A phenylalanine in a loop, just ahead of two adjacent methionines, marked the binding site on this target, a redoxin domain-containing protein from unclassified Methanomassiliicoccales.

Target sequence: MAEKVYGLNVGDKAPDFELPKEDNEPVRLSSFIGKRPVILAFYPSDFGMMCTVEIKGLKEYYPQLKDICTLLPISTNTTYSHGNWIIALDLPFSLLSDRDGKVSRMYDVMPDPNDIAYGYLEGGRSYRCVFILDLKGVIRYKWAPEDPSLEPDYDELVRVCTELMKER

Starting minibinder: GDFDEDEFDNTLLKILLIIAKFIEGLFDSADFEDNKDDIKEAVDNQLEEIEEILSSDGYTEKQKEQVKKIKSAFLKAKNKHFN

Computed backbone of the complex, before any changes:
């Protein structure tokens, strides 16, 4: 399957950012660099059908992930929306709010505003994309499907994080 | 309207129904008026996703009829709460 042309690439240094989680407390990416691999999971929208399939998959695998990586799902929804989605799905992890779409654009995962994929959110709707960062903050894994109905390979996410954790 | 999950024969359509019921519940929440714009964005995004399903070749006519019922419920709720 050919990769659609969006998103930063394997080998790129992940831009730093600070985003609020659902309780409005700030989360800074660089505070995790050097400690564990980081999964950045950009998704289009809370309550989206395929977004819900993906987030439930991440929830299912979280017992395997929680001790070997930091998982940071990101969308442009508000912290209010994230809080409600966490309650609705009983999520064991936080969701980060990129309300103005700035981080999604820094990671090159935001559609052109004139594209119908951009949607109705003020900051846009990102493409679905998963990055895994190593302990130096370098992208070592990228999943960016051309087909938006696909899910990432969760066993592969666990395997990659496990291998990168050994590089401590 | 109300939907019986057993009427849906596709996992994705069942998830769509669950999401629809949850978003519909947000309209009655104590926080609704303070968060009205955010809830409207969620509704509008769901309506767009529904239109993508209805326009695709990946679903049967029976499945699309189930989705149309969900669409009608979202539109009724949107019109009631957002004019």
């Amino acid at each position: 399957m050919a990769e659609k042309v969006y998103g930063l690439n394997v080998g790129d240094k992940a831009p730093d950012f600070e985003l609020p989680k659902e309780d409005n407390e700030p989360v800074r990416l660089s505070s995790f660099i050097g400690k564990r691999p980081v999964i950045l999971a950009f998704y289009p929208s809370d309550f989206g059908m395929m977004c819900t399939v993906e987030i439930k998959g991440l929830k299912e695998y979280y017992p395997q992930l929680k001790d070997i990586c930091t998982l940071l799902p990101i969308s442009t929804n508000t912290t209010y929306s994230h809080g409600n989605w966490i309650i609705a799905l009983d999520l064991p992890f936080s969701l980060l709010s990129d309300r103005d779409g700035k981080v999604s654009r820094m990671y090159d995962v935001m559609p052109d505003p004139n594209d119908i994929a951009y949607g109705y959110l003020e900051g846009g709707r990102s493409y679905r994309c998963v990055f895994i960062l190593d302990l130096k903050g370098v992208i070592r894994y990228k999943w960016a499907p051309e087909d938006p109905s696909l899910e990432p390979d969760y066993d592969e996410l666990v395997r990659v994080c496990t291998e990168l954790m050994k590089e401590r | 309207g109300d939907f019986d999950e057993d009427e849906f024969d596709n996992t994705l359509l069942k998830i769509l129904l669950i999401i629809a019921k949850f978003i519909e519940g947000l309209f009655d929440s104590a926080d609704f008026e303070d968060n009205k714009d955010d809830i409207k964005e969620a509704v509008d995004n769901q309506l767009e996703e529904i239109e993508e399903i209805l326009s695709s070749d990946g679903y049967t006519e029976k499945q699309k009829e189930q989705v149309k019922k969900i669409k009608s419920a979202f539109l009724k709720a949107k019109n009631k709460h957002f004019n």

The binder's first helix lay against target Phe47, Met49, Met50, Thr52 and Asn84. Its second reached target Thr78, Tyr80, Arg99 and Arg125. Each round altered the reference, meaning the best binder so far. All structures and binding changes described here were computed, not observed in experiments.

## Round 1

Together, p.Ile23Phe, p.Ser29Asn and p.Glu41Gln reduced predicted binding. Binder Ile23 had rested on target Phe47, Ser29 had grazed target Tyr80, and Glu41 had formed a salt bridge with target Arg99. The variant could not be placed reliably, leaving crowding at Phe47 and the lost charge as possible causes.

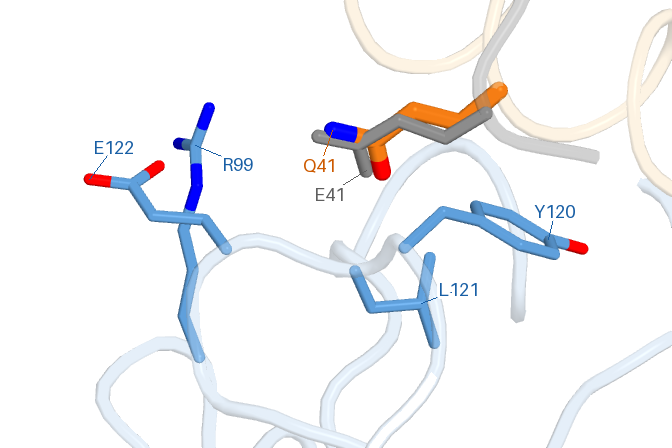
Binder p.Glu41Gln near target Arg99 and Leu121, with the old side chain gray, the new one orange and target residues blue. Only one of the repeated predictions is pictured each time, with dashes for its possible hydrogen bonds; the description keeps to bonds found in a majority of the models.

## Round 2

With p.Asn35Val, p.Asp38Tyr and p.Asn45Phe, predicted affinity was lower. In the reference, binder Asn35 touched target Tyr80, while Asp38 and Asn45 hydrogen-bonded to target Thr78 and Ser45, respectively. Aromatic rings may have fitted these polar spots poorly, but no dependable structure emerged.

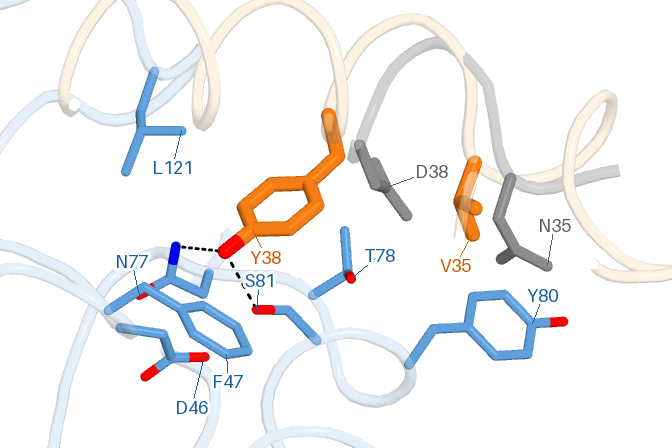
Binder p.Asp38Tyr and p.Asn35Val near target Thr78 and Tyr80.

## Round 3

The single substitution p.Asn35Gly left predicted binding essentially unchanged, and the reference stayed. Glycine gave up most of the contact with target Tyr80, while binder Leu26 and Ala42 reached target Phe47. The asparagine side chain appeared dispensable.

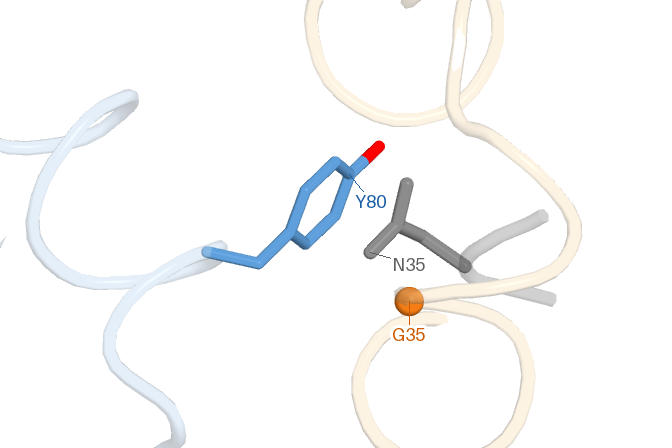
Binder p.Asn35Gly beside target Tyr80.

## Round 4

The pair p.Leu16Tyr and p.Ile23Trp lowered predicted affinity. These first-helix positions had packed against target Met49 and Phe47, respectively. Larger rings perhaps lacked room, although the variant's placement was too uncertain to show this.

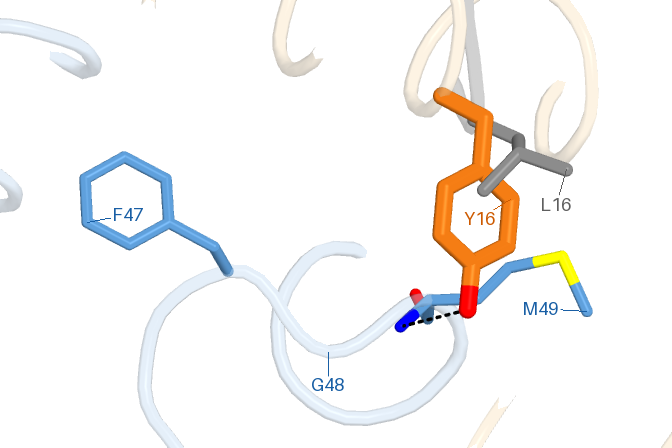
Binder p.Leu16Tyr near target Phe47 and Met49.

## Round 5

On its own, p.Glu49Leu improved predicted binding and became the reference. Binder Glu49 had touched target Gly48 and Met49 and hydrogen-bonded to the Met49 backbone; leucine kept only the Met49 packing. The binder shifted, its first helix gaining target Lys56 and Leu89 while Leu16 left target Met49. The benefit may have come from this repositioning.

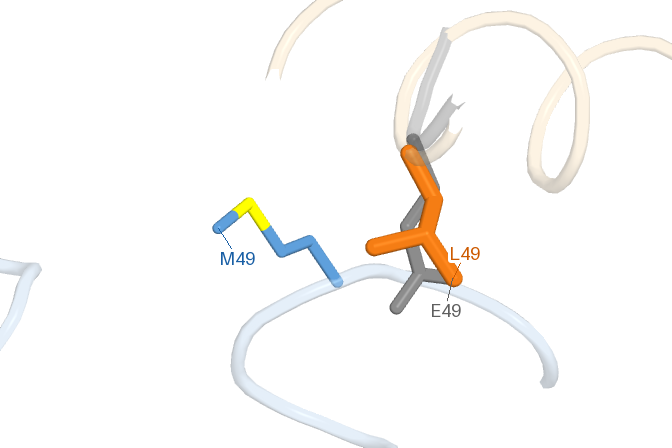
Binder p.Glu49Leu at target Met49, with the old binder laid onto the new pose.

## Round 6

Combining p.Leu12Gly, p.Leu26Ala and p.Asp44Glu sharply reduced predicted binding. Binder Leu26 had packed against target Asn84, whereas Leu12 and Asp44 made only glancing contacts. No credible complex was obtained. Trimming both leucines removed hydrophobic surface, and glycine may have destabilized the first helix.

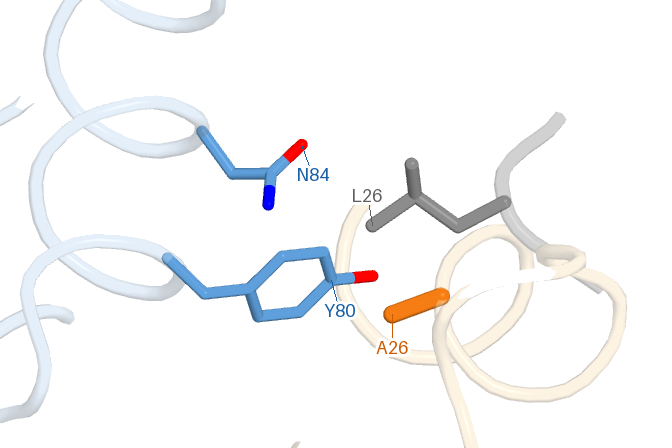
Binder p.Leu26Ala near target Tyr80 and Asn84.

## Round 7

After p.Phe22Leu and p.Glu41Asp, predicted affinity was lower. Binder Leu22 retained target Asn84 and Ala88 but traded Ile87 for Phe47. Asp41 kept its contact with target Leu121, adding a backbone hydrogen bond with Tyr120 and a salt bridge to Arg125. Binder Asp38 lost its bond to target Thr78. These mixed changes did not clearly explain the decline.

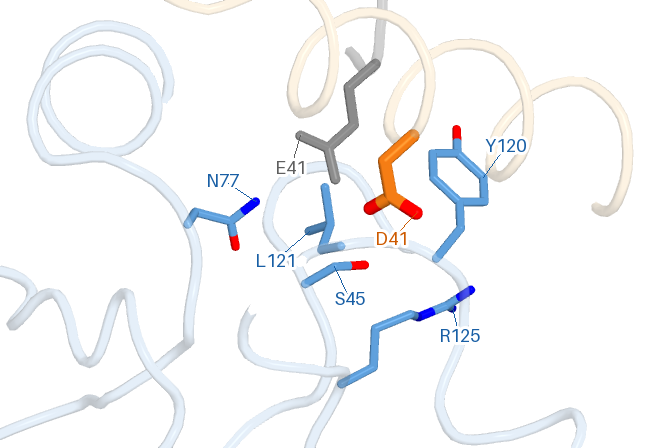
Binder p.Glu41Asp near target Tyr120, Leu121 and Arg125.

## Round 8

Introducing p.Phe22Trp and p.Leu49Val reduced predicted binding, and the binder's position became uncertain. Its Phe22 had lain against target Asn84, Ile87 and Ala88, and its Leu49 against target Met49. Tryptophan may have been too large, or valine too short and too poor a helix former.

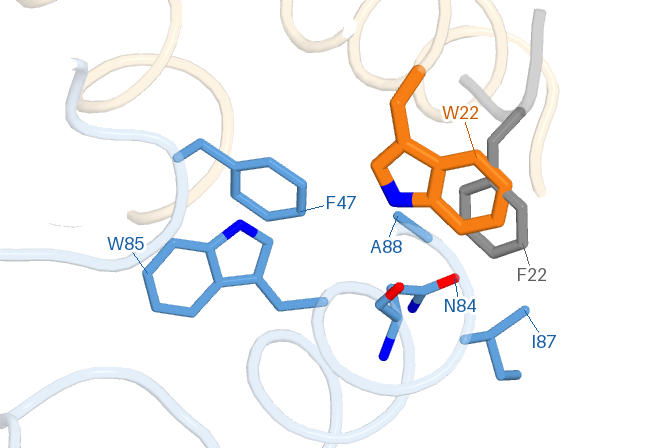
Binder p.Phe22Trp near target Asn84, Ile87 and Ala88.

## Round 9

For p.Ile15Tyr, p.Phe22Leu and p.Asn35Tyr, predicted affinity was much lower. Binder Ile15 had fitted against target Thr52 and Lys56, and Asn35 against target Tyr80. Without a trustworthy structure, crowding by either tyrosine could not be separated from loss of the ring at position 22.

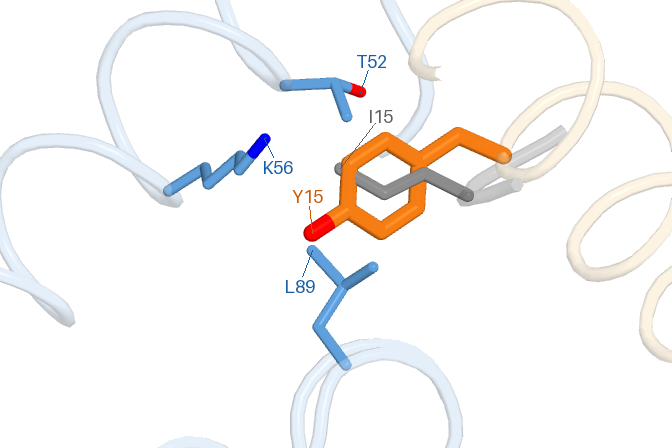
Binder p.Ile15Tyr near target Thr52 and Lys56.

## Round 10

The set p.Leu12Trp, p.Phe22Met and p.Asn45Gln reduced predicted binding. In a shifted pose, binder Trp12 covered target Met49, Met50 and Val53, and Met22 reached target Phe47 and Trp85. However, the longer Gln45 lost the hydrogen bonds Asn45 had made to target Ser45, Arg125 and the Asp46 backbone. That loss possibly outweighed the added packing.

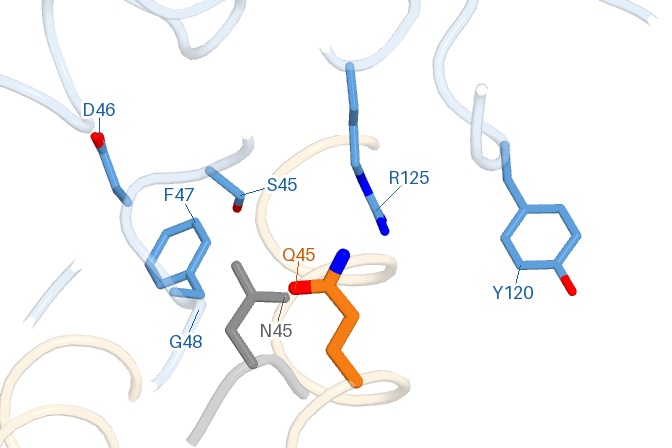
Binder p.Asn45Gln near target Ser45, Asp46 and Arg125.

## Round 11

With p.Phe22Tyr, p.Asn35His and p.Ile39Val, predicted affinity was higher, and all three were carried forward. Binder Tyr22 preserved the ring's packing against target Asn84, Ile87 and Ala88 and added a hydrogen bond to Asn84. His35 still leaned on target Tyr80, which Val39, like Ile39, only brushed. The new hydroxyl was a plausible contributor, though never tested alone.

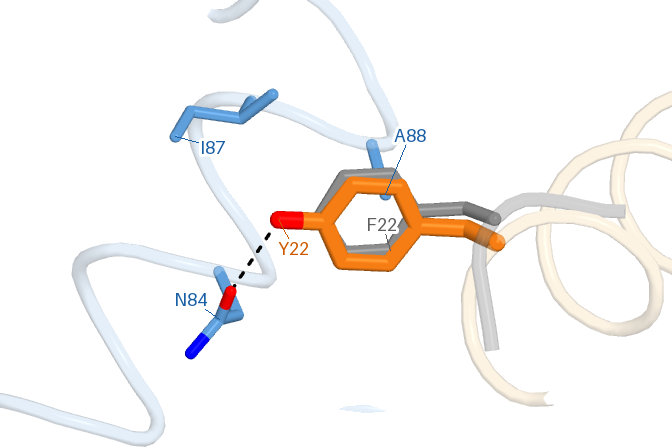
Binder p.Phe22Tyr beside target Asn84, Ile87 and Ala88.

## Round 12

Together, p.Leu12Ile, p.Ala42His and p.Asn45Ala lowered predicted affinity. Binder Ile12 packed against target Met49, and His42 kept target Phe47 while adding Ser81 and a hydrogen bond to Asn84. Ala45, lacking an amide, surrendered the bonds to target Ser45 and the Asp46 backbone. As in round 10, replacing Asn45 may have been costly.

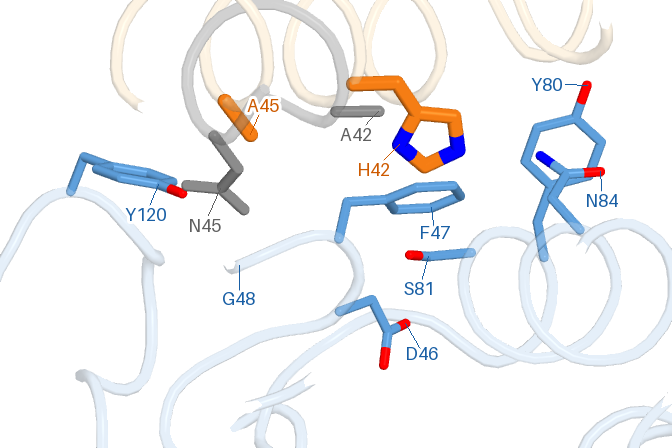
Binder p.Asn45Ala and p.Ala42His near target Asp46, Phe47 and Asn84.

## Round 13

The combination p.Ile19Ser, p.Leu49Glu and p.Phe82Tyr greatly improved predicted binding, giving a new reference. Binder Ile19 had touched target Phe47 and Leu89; the smaller serine stayed against Phe47 and hydrogen-bonded to its backbone. Glu49 recovered its bond to the target Met49 backbone, while third-helix Tyr82 made no lasting contact. The binder shifted, bringing Leu12 and Leu16 onto target Met49 and Tyr22 onto target Phe47.

Because this reversed the substitution from round 5, the preference at binder position 49 probably depended on the surrounding residues and the pose.

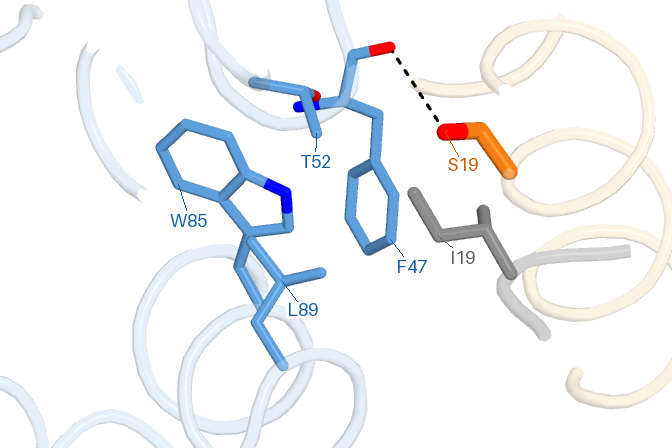
Binder p.Ile19Ser near target Phe47 and Leu89.

## Round 14

Adding p.Ala42Leu and p.Glu52Gln raised predicted affinity, and both joined the reference. Binder Ala42 had no longer been making steady contact, whereas leucine reached target Phe47. Gln52 lost the faint contact of Glu52 with target Arg125. Extra hydrophobic cover for Phe47 seemed the likelier explanation, though neither change was isolated.

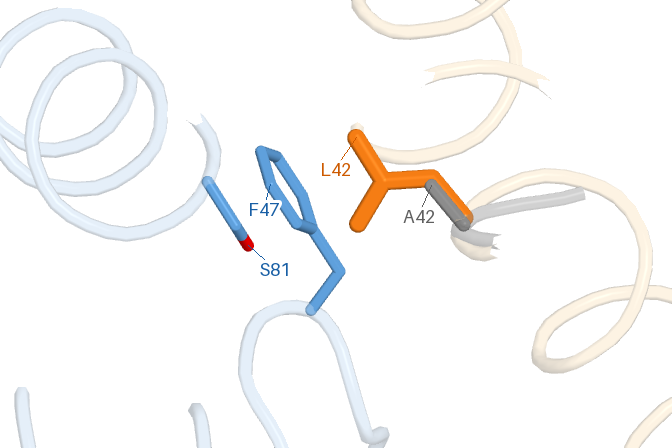
Binder p.Ala42Leu beside target Phe47 and Ser81.

## Round 15

Under p.Ile15Leu, p.Asp38Ile and p.Glu41Leu, predicted binding was severely reduced, with no reliable arrangement of the complex. Binder Ile15 had packed against target Thr52. The hydrophobic replacements at 38 and 41 could supply neither the hydrogen bond to target Thr78 nor the salt bridge to target Arg99.

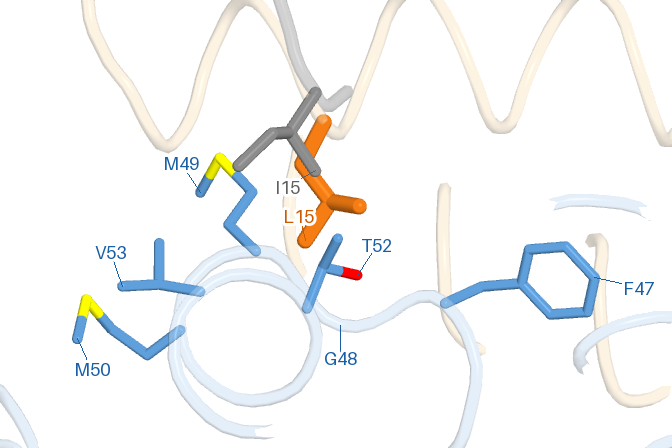
Binder p.Ile15Leu near target Thr52, with the variant laid onto the earlier design's pose.

## Round 16

With p.Ser19Thr, p.Leu42Arg and p.Glu49Pro, predicted affinity was far lower. Binder Ser19 and Leu42 had both contacted target Phe47, and Glu49 had bonded to the target Met49 backbone. The variant's pose was unresolved. Arginine brought charge to a hydrophobic contact, and proline could have broken the second helix.

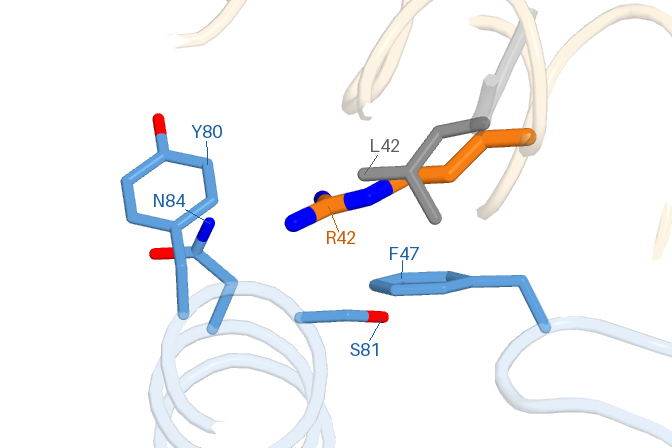
Binder p.Leu42Arg near target Phe47 and Tyr80.

## Round 17

The pair p.Ser29Thr and p.Asp38Ile left predicted binding about the same and was not retained. Binder Thr29, in a loop, lost a marginal contact with target Tyr80. Ile38 packed against target Thr78 and Tyr80 without the aspartate's hydrogen bond. This tolerance suggested that the decline in round 15 owed more to position 15 or 41.

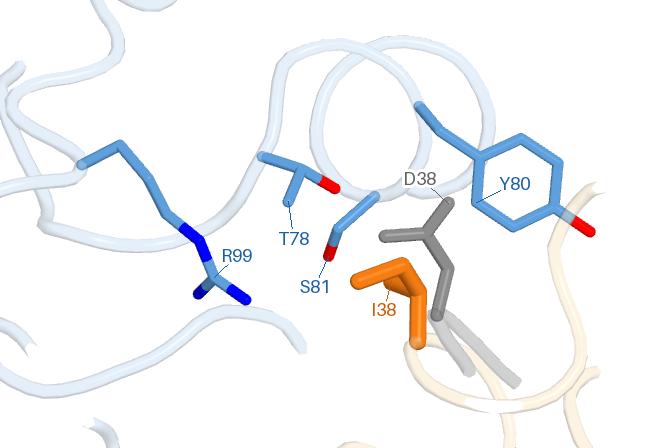
Binder p.Asp38Ile beside target Thr78 and Tyr80.

## The resulting design

The best design came from round 14, with a confidently modelled interface and much higher predicted affinity than the start. It carried p.Ile19Ser, p.Phe22Tyr, p.Asn35His, p.Ile39Val, p.Ala42Leu, p.Glu52Gln and p.Phe82Tyr.

Final sequence: GDFDEDEFDNTLLKILLISAKYIEGLFDSADFEDHKDDVKELVDNQLEEIEQILSSDGYTEKQKEQVKKIKSAFLKAKNKHYN

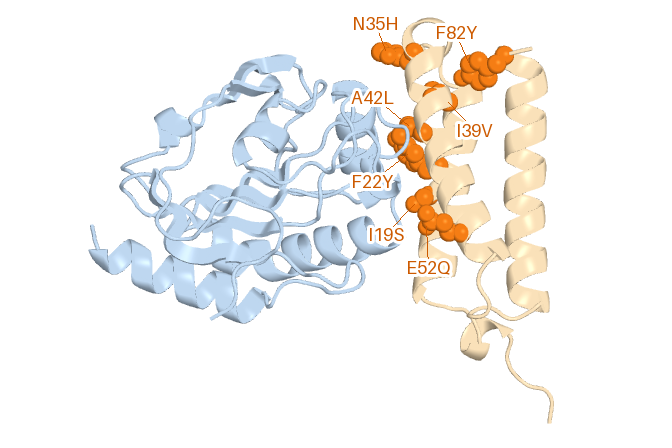
The final complex, with the target pale blue, the binder pale orange and side chains that differ from the start as orange spheres.

The predictions favored surrounding target Phe47 with a small serine at binder position 19, tyrosine at 22, and aliphatic residues at 23 and 42. Tyr22 also hydrogen-bonded to target Asn84, against which binder Leu26 packed. Binder Leu12, Ile15, Leu16 and Ile53 provided hydrophobic cover for the target's stretch from Met49 to Thr52. Binder glutamates at 41, 48 and 49 met target Arg99, Arg125 and the Met49 backbone, respectively, although leucine at 49 was preferred in an earlier setting. Binder positions 35 and 38, beside target Tyr80, were more permissive.

The predictions disfavored variants with large aromatics at binder positions 15, 16 or 23, tryptophan or non-aromatic residues at 22, replacements for Glu41 or Asn45, arginine at 42, or proline at 49. These cautions all came from combined substitutions, so each individual effect remained an inference.